Client: The target is a DUF6894 domain-containing protein from Bradyrhizobium sp.: MPRYFFNVYHDRALIDDEGEELPDKHTAWKEATMTTGQMLQSMDGSFLPGTEWRLEVTDEFANPLYVIHVIAEKPR

The starting antibody Fv, numbered sequentially along each chain, is: VH: EVQLQESGPGLVKPSETLSLTCTVSGFSVSSYLMSWVRQPPGKGLEWLGVMKRSGETEYNSVFKSRLTISKDNSKNQVSLKLSSVTAADTAVYYCARVRSNRRAIDYWGQGTLVTVSS VL: DIVLTQSPDSLAVSLGERATINCRASESLLKNYLIYLHWFQQKPGQPPKLLIYRTSNRESGIPDRFSGSGSRTDFTLTISSLQAEDVAVYYCHQSRSTPWTFGGGTKVEIK

A model of the two together, with the target as the first chain:
Amino acid sequence: MPRYFFNVYHDRALIDDEGEELPDKHTAWKEATMTTGQMLQSMDGSFLPGTEWRLEVTDEFANPLYVIHVIAEKPR
Amino acid sequence: EVQLQESGPGLVKPSETLSLTCTVSGFSVSSYLMSWVRQPPGKGLEWLGVMKRSGETEYNSVFKSRLTISKDNSKNQVSLKLSSVTAADTAVYYCARVRSNRRAIDYWGQGTLVTVSS
Amino acid sequence: DIVLTQSPDSLAVSLGERATINCRASESLLKNYLIYLHWFQQKPGQPPKLLIYRTSNRESGIPDRFSGSGSRTDFTLTISSLQAEDVAVYYCHQSRSTPWTFGGGTKVEIK
């Protein structure tokens, strides 16, 4: 069963050194989206406009499979 | 199909060592965190410890002086030893698989009752 | 050690009605922006079975009537329409920090 890694980059890197065995990359994408939602909610306003947040899904060979970018902007 | 099966003596005398083996199939013990949890009859669940993929262990401090968790990747097994047992150690013992990134126990063995009695 | 307090200790609910189980943690279960509170179902003579992981994520194969919610210290498991096969003891569990701990359990019965 393939292993996927979920790395998060914001003000610092949260590197996933354990990974998780999932049946396929569709399942890994679903986990990435759920994790993104939960992490943004848990920031409780600490994700400030003018910054970005990124989650990267890789395979066991560190090849990137998916990237979720969340960018907050303050309009002029 | 993921399966975990505990095996070992069902009866252990006080002061002796309780020794259990968990044999797994459908996955490799080298790929997951493995945990032991026990449940005294009619009572709740009590976490004993976890074996990380690296081989590093973390034990519940209540049991740390008496507890050893080990694994054998070639036999696909995780083992539990609890020394100096008393009647308070009578419980159903479960081995469990833990998904590392989610830290969730996703599969449990059927459990094995160990009775500590003279 | 993180203490998990479940309420009620037991609950009787009519078939098709809503069951609500609460779990309170003695300290926040947040770590690195994720909340490590899980729910298990245990039927008599069986091992626990994972229902919900990290507060609200339903495990594969778990019916839609099971849902989880909550924040940092206060959590809820909801069964929206109780079925006969849902009679069990339900446990909350935290894996934010060692020792990992379980709630005392909530027994759900048919009224």

Consultant: All structures and outcomes here are computed predictions, untested by experiment.

Client: The first design is light-chain N32Y/Y53M. Asn32 hydrogen-bonds to target Arg12 and rests against Leu14, while Tyr53 hydrogen-bonds to target Glu31. What happens?

Consultant: It ranks far worse than the start. Tyr32 only grazes the target, and Met53 makes no lasting contact. Losing those hydrogen bonds probably hurts, though the swaps cannot be judged separately.

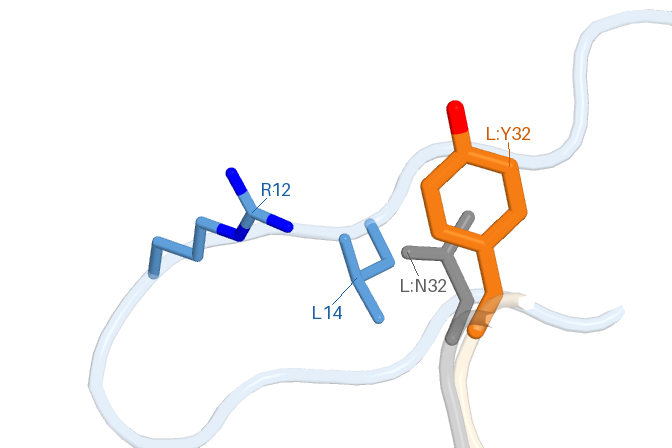
Light-chain N32Y near target Arg12 and Leu14, with the old side chain gray, the new one orange and target residues blue. In every panel, a dashed line is a polar contact in that particular model; the text follows the consensus of the predictions, so the two can differ.

Client: What about heavy-chain Y32I/L33Y with light-chain Y33I? Heavy-chain Tyr32 hydrogen-bonds to target Glu21, and heavy-chain Leu33 brushes Glu18. Light-chain Tyr33 lies against target Leu14, Met39 and Met43.

Consultant: Predicted binding is far weaker. The complex is too uncertain to read contacts from, but isoleucine may be a poor substitute for the broad tyrosine rings.

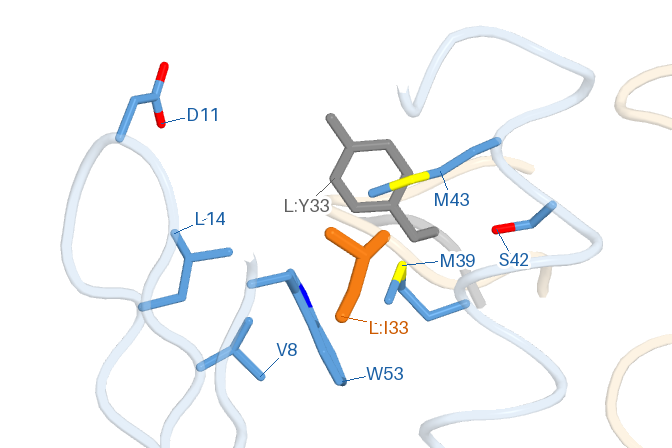
Light-chain Y33I near target Leu14, Met39, Ser42 and Met43.

Client: Next is heavy-chain R53K with light-chain Y53H/N57Y. Arg53 forms a salt bridge with target Glu18, Tyr53 bonds to target Glu31, and Asn57 contacts target Met34 and Gln38.

Consultant: This ranks worse. Lys53 loses the bridge yet stays near the target's positive Arg3, and His53 loses Glu31. Those losses may outweigh Tyr57's contacts with Met34 and Gln38.

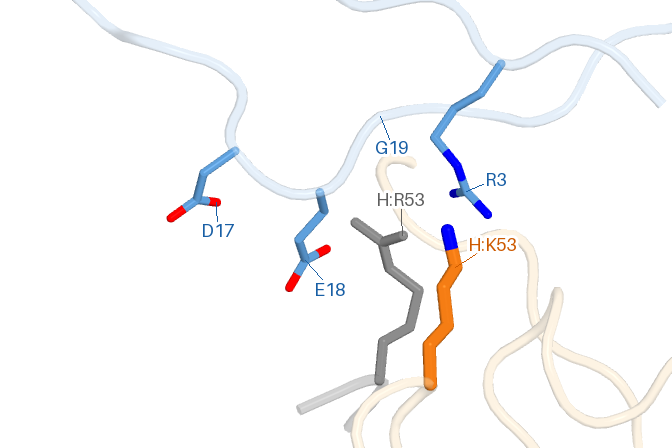
Heavy-chain R53K near target Arg3 and Glu18.

Client: And light-chain L30A/Y33F? Leu30 skims target Ser42, while Tyr33 covers target Leu14, Met39 and Met43.

Consultant: The pair is expected to reduce affinity. Phe33 keeps the methionines but loses Leu14, and Ala30 has no stable partner. The tyrosine hydroxyl may help seat the ring, although hydrogen bonds also shift elsewhere.

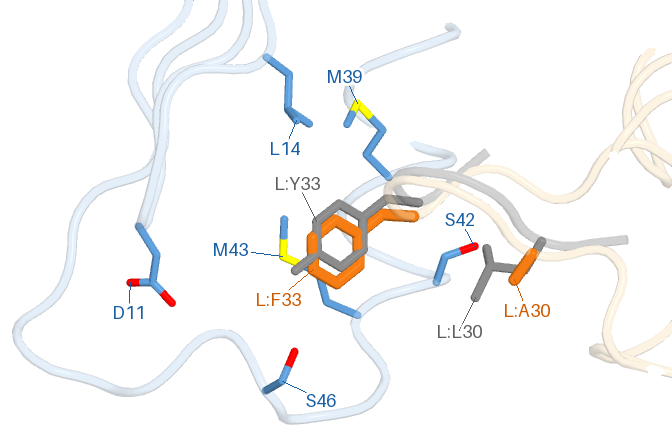
Light-chain L30A/Y33F near target Leu14, Met39, Ser42 and Met43.

Client: How does heavy-chain R53W with light-chain N32Q/R54E fare? Arg53 pairs with target Glu18, and Asn32 with target Arg12. Arg54 bridges to target Glu31 and hydrogen-bonds to Thr35 and Gln38.

Consultant: It ranks far worse, with no reliable placement on the target. Removing arginines that face glutamates is a plausible cause, especially as Glu54 could repel Glu31.

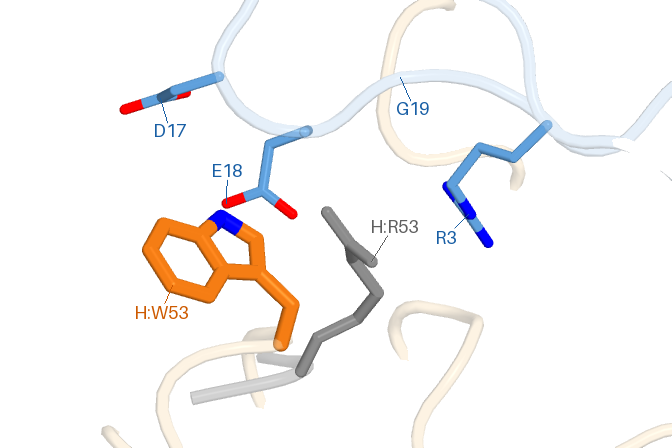
Heavy-chain R53W, overlaid on the earlier design's pose, near target Arg3 and Glu18.

Client: Consider heavy-chain R53E/R99Y. Arg53 sits by both Arg3 and Glu18 of the target, and Arg99 leans on target Glu20.

Consultant: Predicted binding is much weaker. Glu53 gains a salt bridge to Arg3 but faces the like charge of Glu18. Tyr99 hydrogen-bonds to target Glu31, while light-chain Tyr53 loses its own bond there. The new contacts seem to cost more than they return.

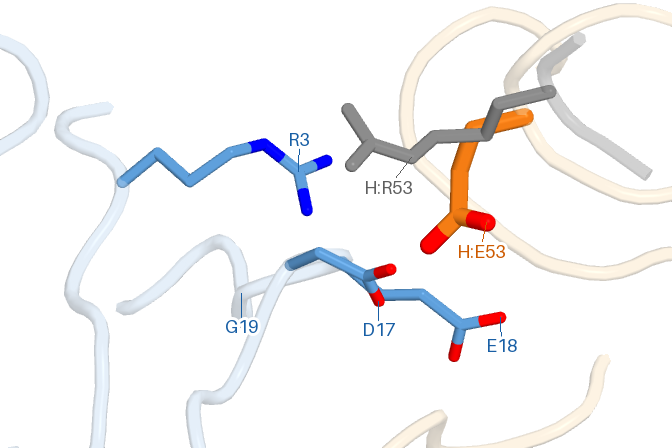
Heavy-chain R53E near target Arg3 and Glu18.

Client: What of light-chain N32W/L34M? Asn32 contacts target Arg12 and Leu14, and Leu34 nestles against target Thr35 and Met39.

Consultant: A large reduction in affinity is expected. Trp32 retains only Leu14, and the new methionine only Met39. Light-chain Arg54 also loses its bridge to target Glu31, suggesting that the altered shapes disturb the surrounding fit.

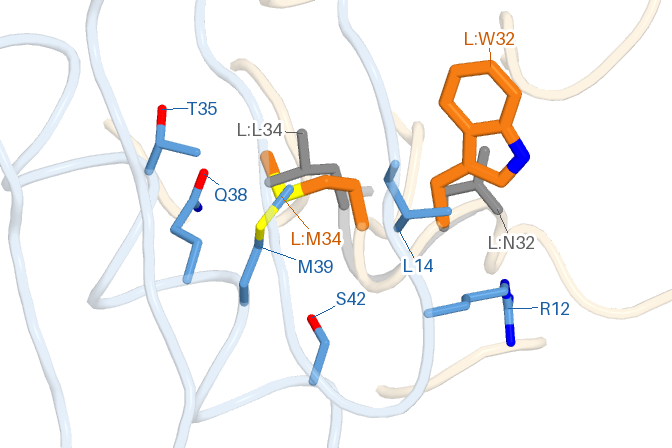
Light-chain N32W/L34M near target Arg12, Leu14, Thr35 and Met39.

Client: Then comes heavy-chain R53T with light-chain I35Y/Y53P. Arg53 bridges to target Glu18, Ile35 brushes target Ser42, and Tyr53 bonds to target Glu31.

Consultant: It ranks worse, so the start remains the current lead. Thr53 hardly reaches Glu18, Tyr35 merely brushes Ser42, and Pro53 has no persistent contact. Lost polar bonds to the glutamates are the likely cost.

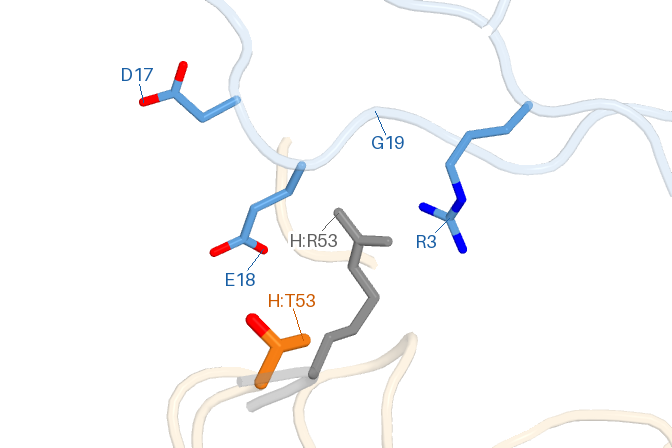
Heavy-chain R53T near target Arg3 and Glu18.

Client: How about heavy-chain R99K/R102N with light-chain K31D? Arg99 touches target Glu20, Arg102 forms salt bridges with target Glu20 and Glu31, and Lys31 has no regular target partner.

Consultant: This ranks better and becomes the current lead. Lys99 still touches Glu20, Asn102 only grazes it, and Asp31 remains unengaged. Heavy-chain Ser100 and Asn101 gain hydrogen bonds to Glu20. Perhaps the loop settles better without the long Arg102, despite the lost bridges, but no swap is isolated.

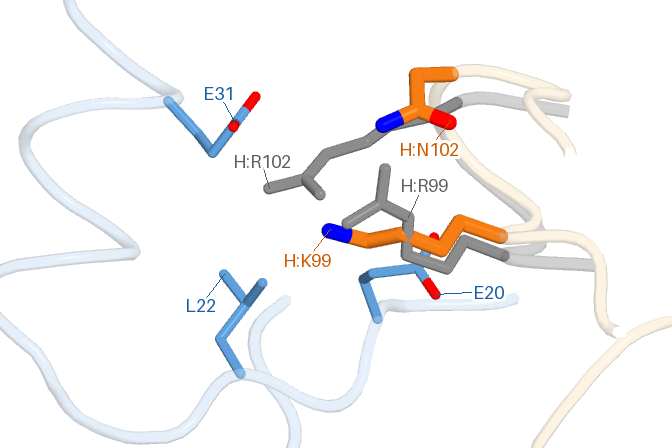
Heavy-chain R99K/R102N near target Glu20, Leu22 and Glu31.

Client: From there, what does heavy-chain K99R/N101F do? Lys99 rests on target Glu20. Asn101 hydrogen-bonds to target Asp16 and, through its backbone, to Glu20.

Consultant: Predicted binding is stronger, and both swaps carry forward. Phe101 lies against target Phe6, Asp16, Glu20 and Thr35, and its backbone bonds to that of Gly19. Arg99 forms a salt bridge with Glu20, which heavy-chain Asn102 now hydrogen-bonds to. The ring probably fills a partly nonpolar hollow, though the arginine may contribute too.

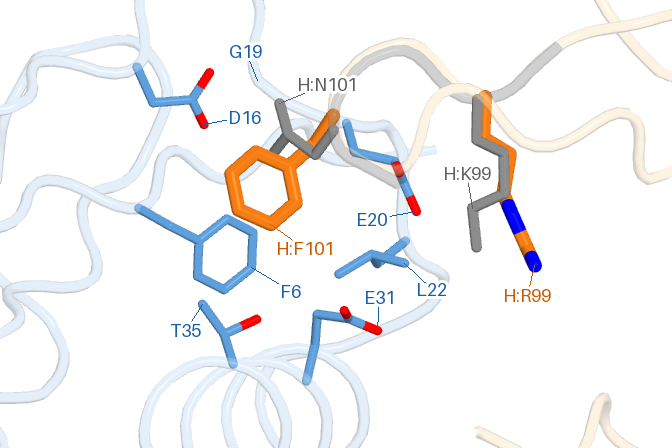
Heavy-chain K99R/N101F near target Phe6, Asp16, Glu20 and Thr35.

Client: Next is heavy-chain F101Q with light-chain R54K. Phe101 occupies that site by target Phe6, and Arg54 hydrogen-bonds to target Thr35 and Gln38.

Consultant: Against the current lead, it ranks far worse. Gln101 contacts only target Glu20, and Lys54 keeps just a backbone bond to Gln38. Both the ring's surface and arginine's branched hydrogen-bonding tip may be missed.

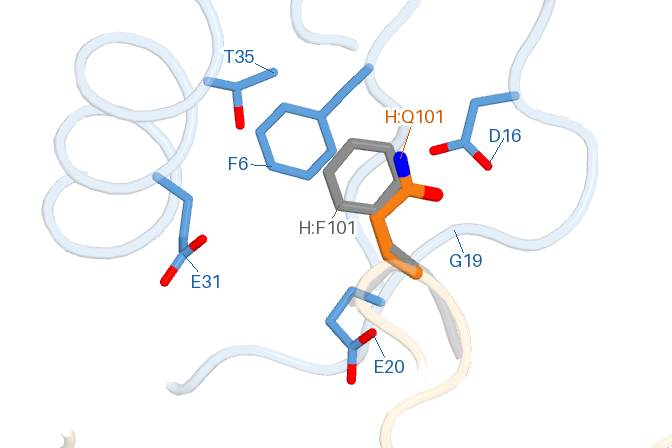
Heavy-chain F101Q near target Phe6, Asp16, Glu20 and Thr35.

Client: And light-chain Y53W/R54Y? Tyr53 bonds to target Glu31, and Arg54 to target Thr35 and Gln38.

Consultant: These are expected to reduce affinity sharply. No dependable binding arrangement emerges, so I can only suggest that bulkier rings fit poorly against this polar stretch of helix.

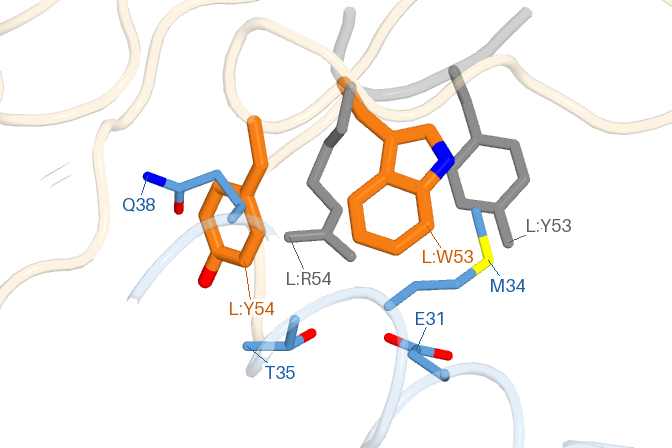
Light-chain Y53W/R54Y near target Glu31, Met34, Thr35 and Gln38.

Client: What about heavy-chain F101L/N102Y with light-chain Y53E? Phe101 touches target Phe6, Asp16, Glu20 and Thr35. Asn102 hydrogen-bonds to target Glu20 and Glu31, and Tyr53 to Glu31.

Consultant: Predicted binding is far weaker. Leu101 keeps only Phe6 and Glu20, while Tyr102 bonds to Glu31 and Thr35 but gives up Glu20. Glu53 disengages, possibly repelled by Glu31. Any of these could contribute.

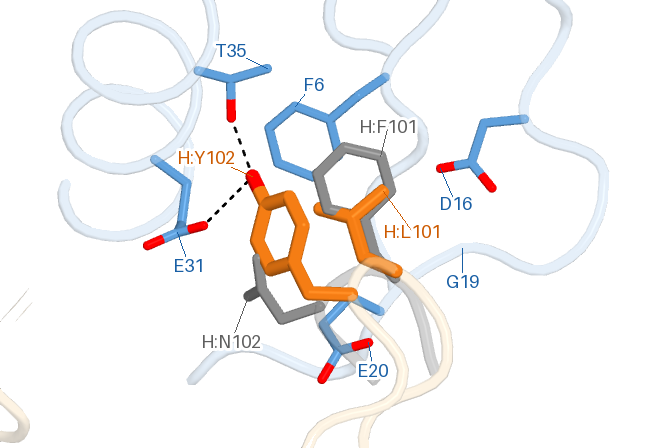
Heavy-chain F101L/N102Y near target Phe6, Glu20, Glu31 and Thr35.

Client: How does heavy-chain F101G/N102Y compare? Again, Phe101 starts against target Phe6 and its surroundings, and Asn102 bonded to target Glu20 and Glu31.

Consultant: It also ranks far worse. Gly101 retains only a backbone bond to Glu20. Tyr102 touches both glutamates but hydrogen-bonds only to Glu31. Glycine likely empties the ring's site and loosens the loop, though the tyrosine may share the blame.

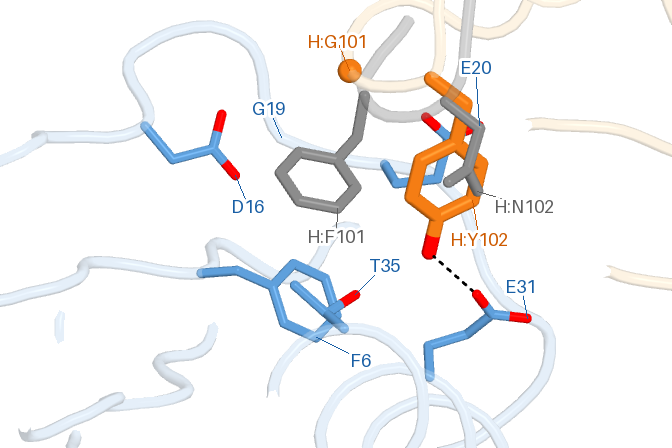
Heavy-chain F101G/N102Y near target Phe6, Glu20, Glu31 and Thr35.

Client: And heavy-chain L33H alone? In the current lead, Leu33 has no consistent contact with the target.

Consultant: This swap is expected to enhance affinity, and it is kept. His33 only brushes target Glu18. A polar side chain may suit that acidic loop, but so light a contact does not explain the gain.

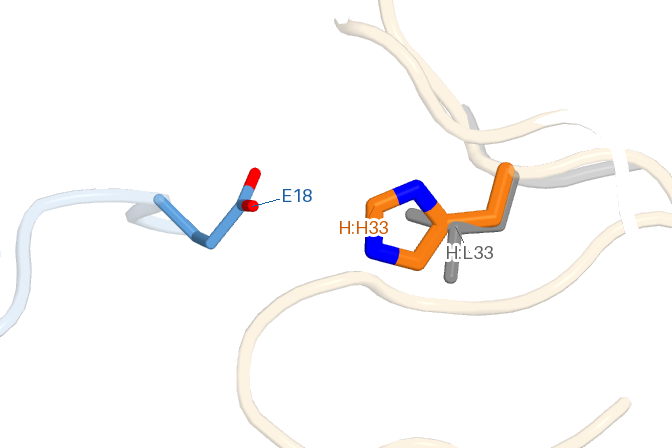
Heavy-chain L33H near target Glu18.

Client: Which design is best overall?

Consultant: The one carrying heavy-chain L33H/N101F/R102N and light-chain K31D, with heavy-chain Arg99 restored. It ranks far better than the start, and its interface is confidently predicted: VH: EVQLQESGPGLVKPSETLSLTCTVSGFSVSSYHMSWVRQPPGKGLEWLGVMKRSGETEYNSVFKSRLTISKDNSKNQVSLKLSSVTAADTAVYYCARVRSFNRAIDYWGQGTLVTVSS VL: DIVLTQSPDSLAVSLGERATINCRASESLLDNYLIYLHWFQQKPGQPPKLLIYRTSNRESGIPDRFSGSGSRTDFTLTISSLQAEDVAVYYCHQSRSTPWTFGGGTKVEIK

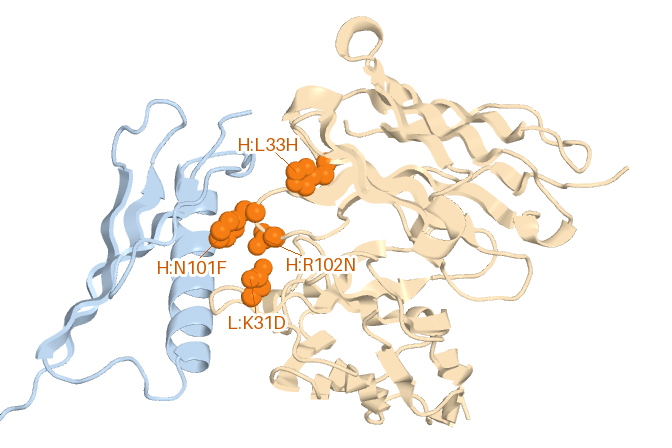
The final complex, with the target pale blue, the binder pale orange and side chains that differ from the start as orange spheres.

Client: So what does this target want from a binder?

Consultant: At the target's acidic loop, from Asp16 to Glu21, the predictions favor an aromatic ring surrounded by polar partners. On the heavy chain, that means Phe101 reaching target Phe6, a compact Asn102 bonding to target Glu20, a positive Arg53 for target Glu18, and Ser31 and Tyr32 for target Glu21. Heavy-chain His33 is preferred over leucine, for unclear reasons.

Along the target's helix, they favor the original light-chain contacts. Tyr33 and Leu34 supply nonpolar surface around target Met39, while Tyr53 and Arg54 offer a hydroxyl and a positive, hydrogen-bonding tip to the patch of target Glu31, Thr35 and Gln38.

They disfavor placing acidic side chains beside target Glu18 or Glu31, removing the heavy-chain Phe101 ring, and putting bulky aromatics at heavy-chain 102 or light-chain 32 and 54. Since only heavy-chain L33H appears alone, the other preferences are inferred from combined swaps and modelled contacts.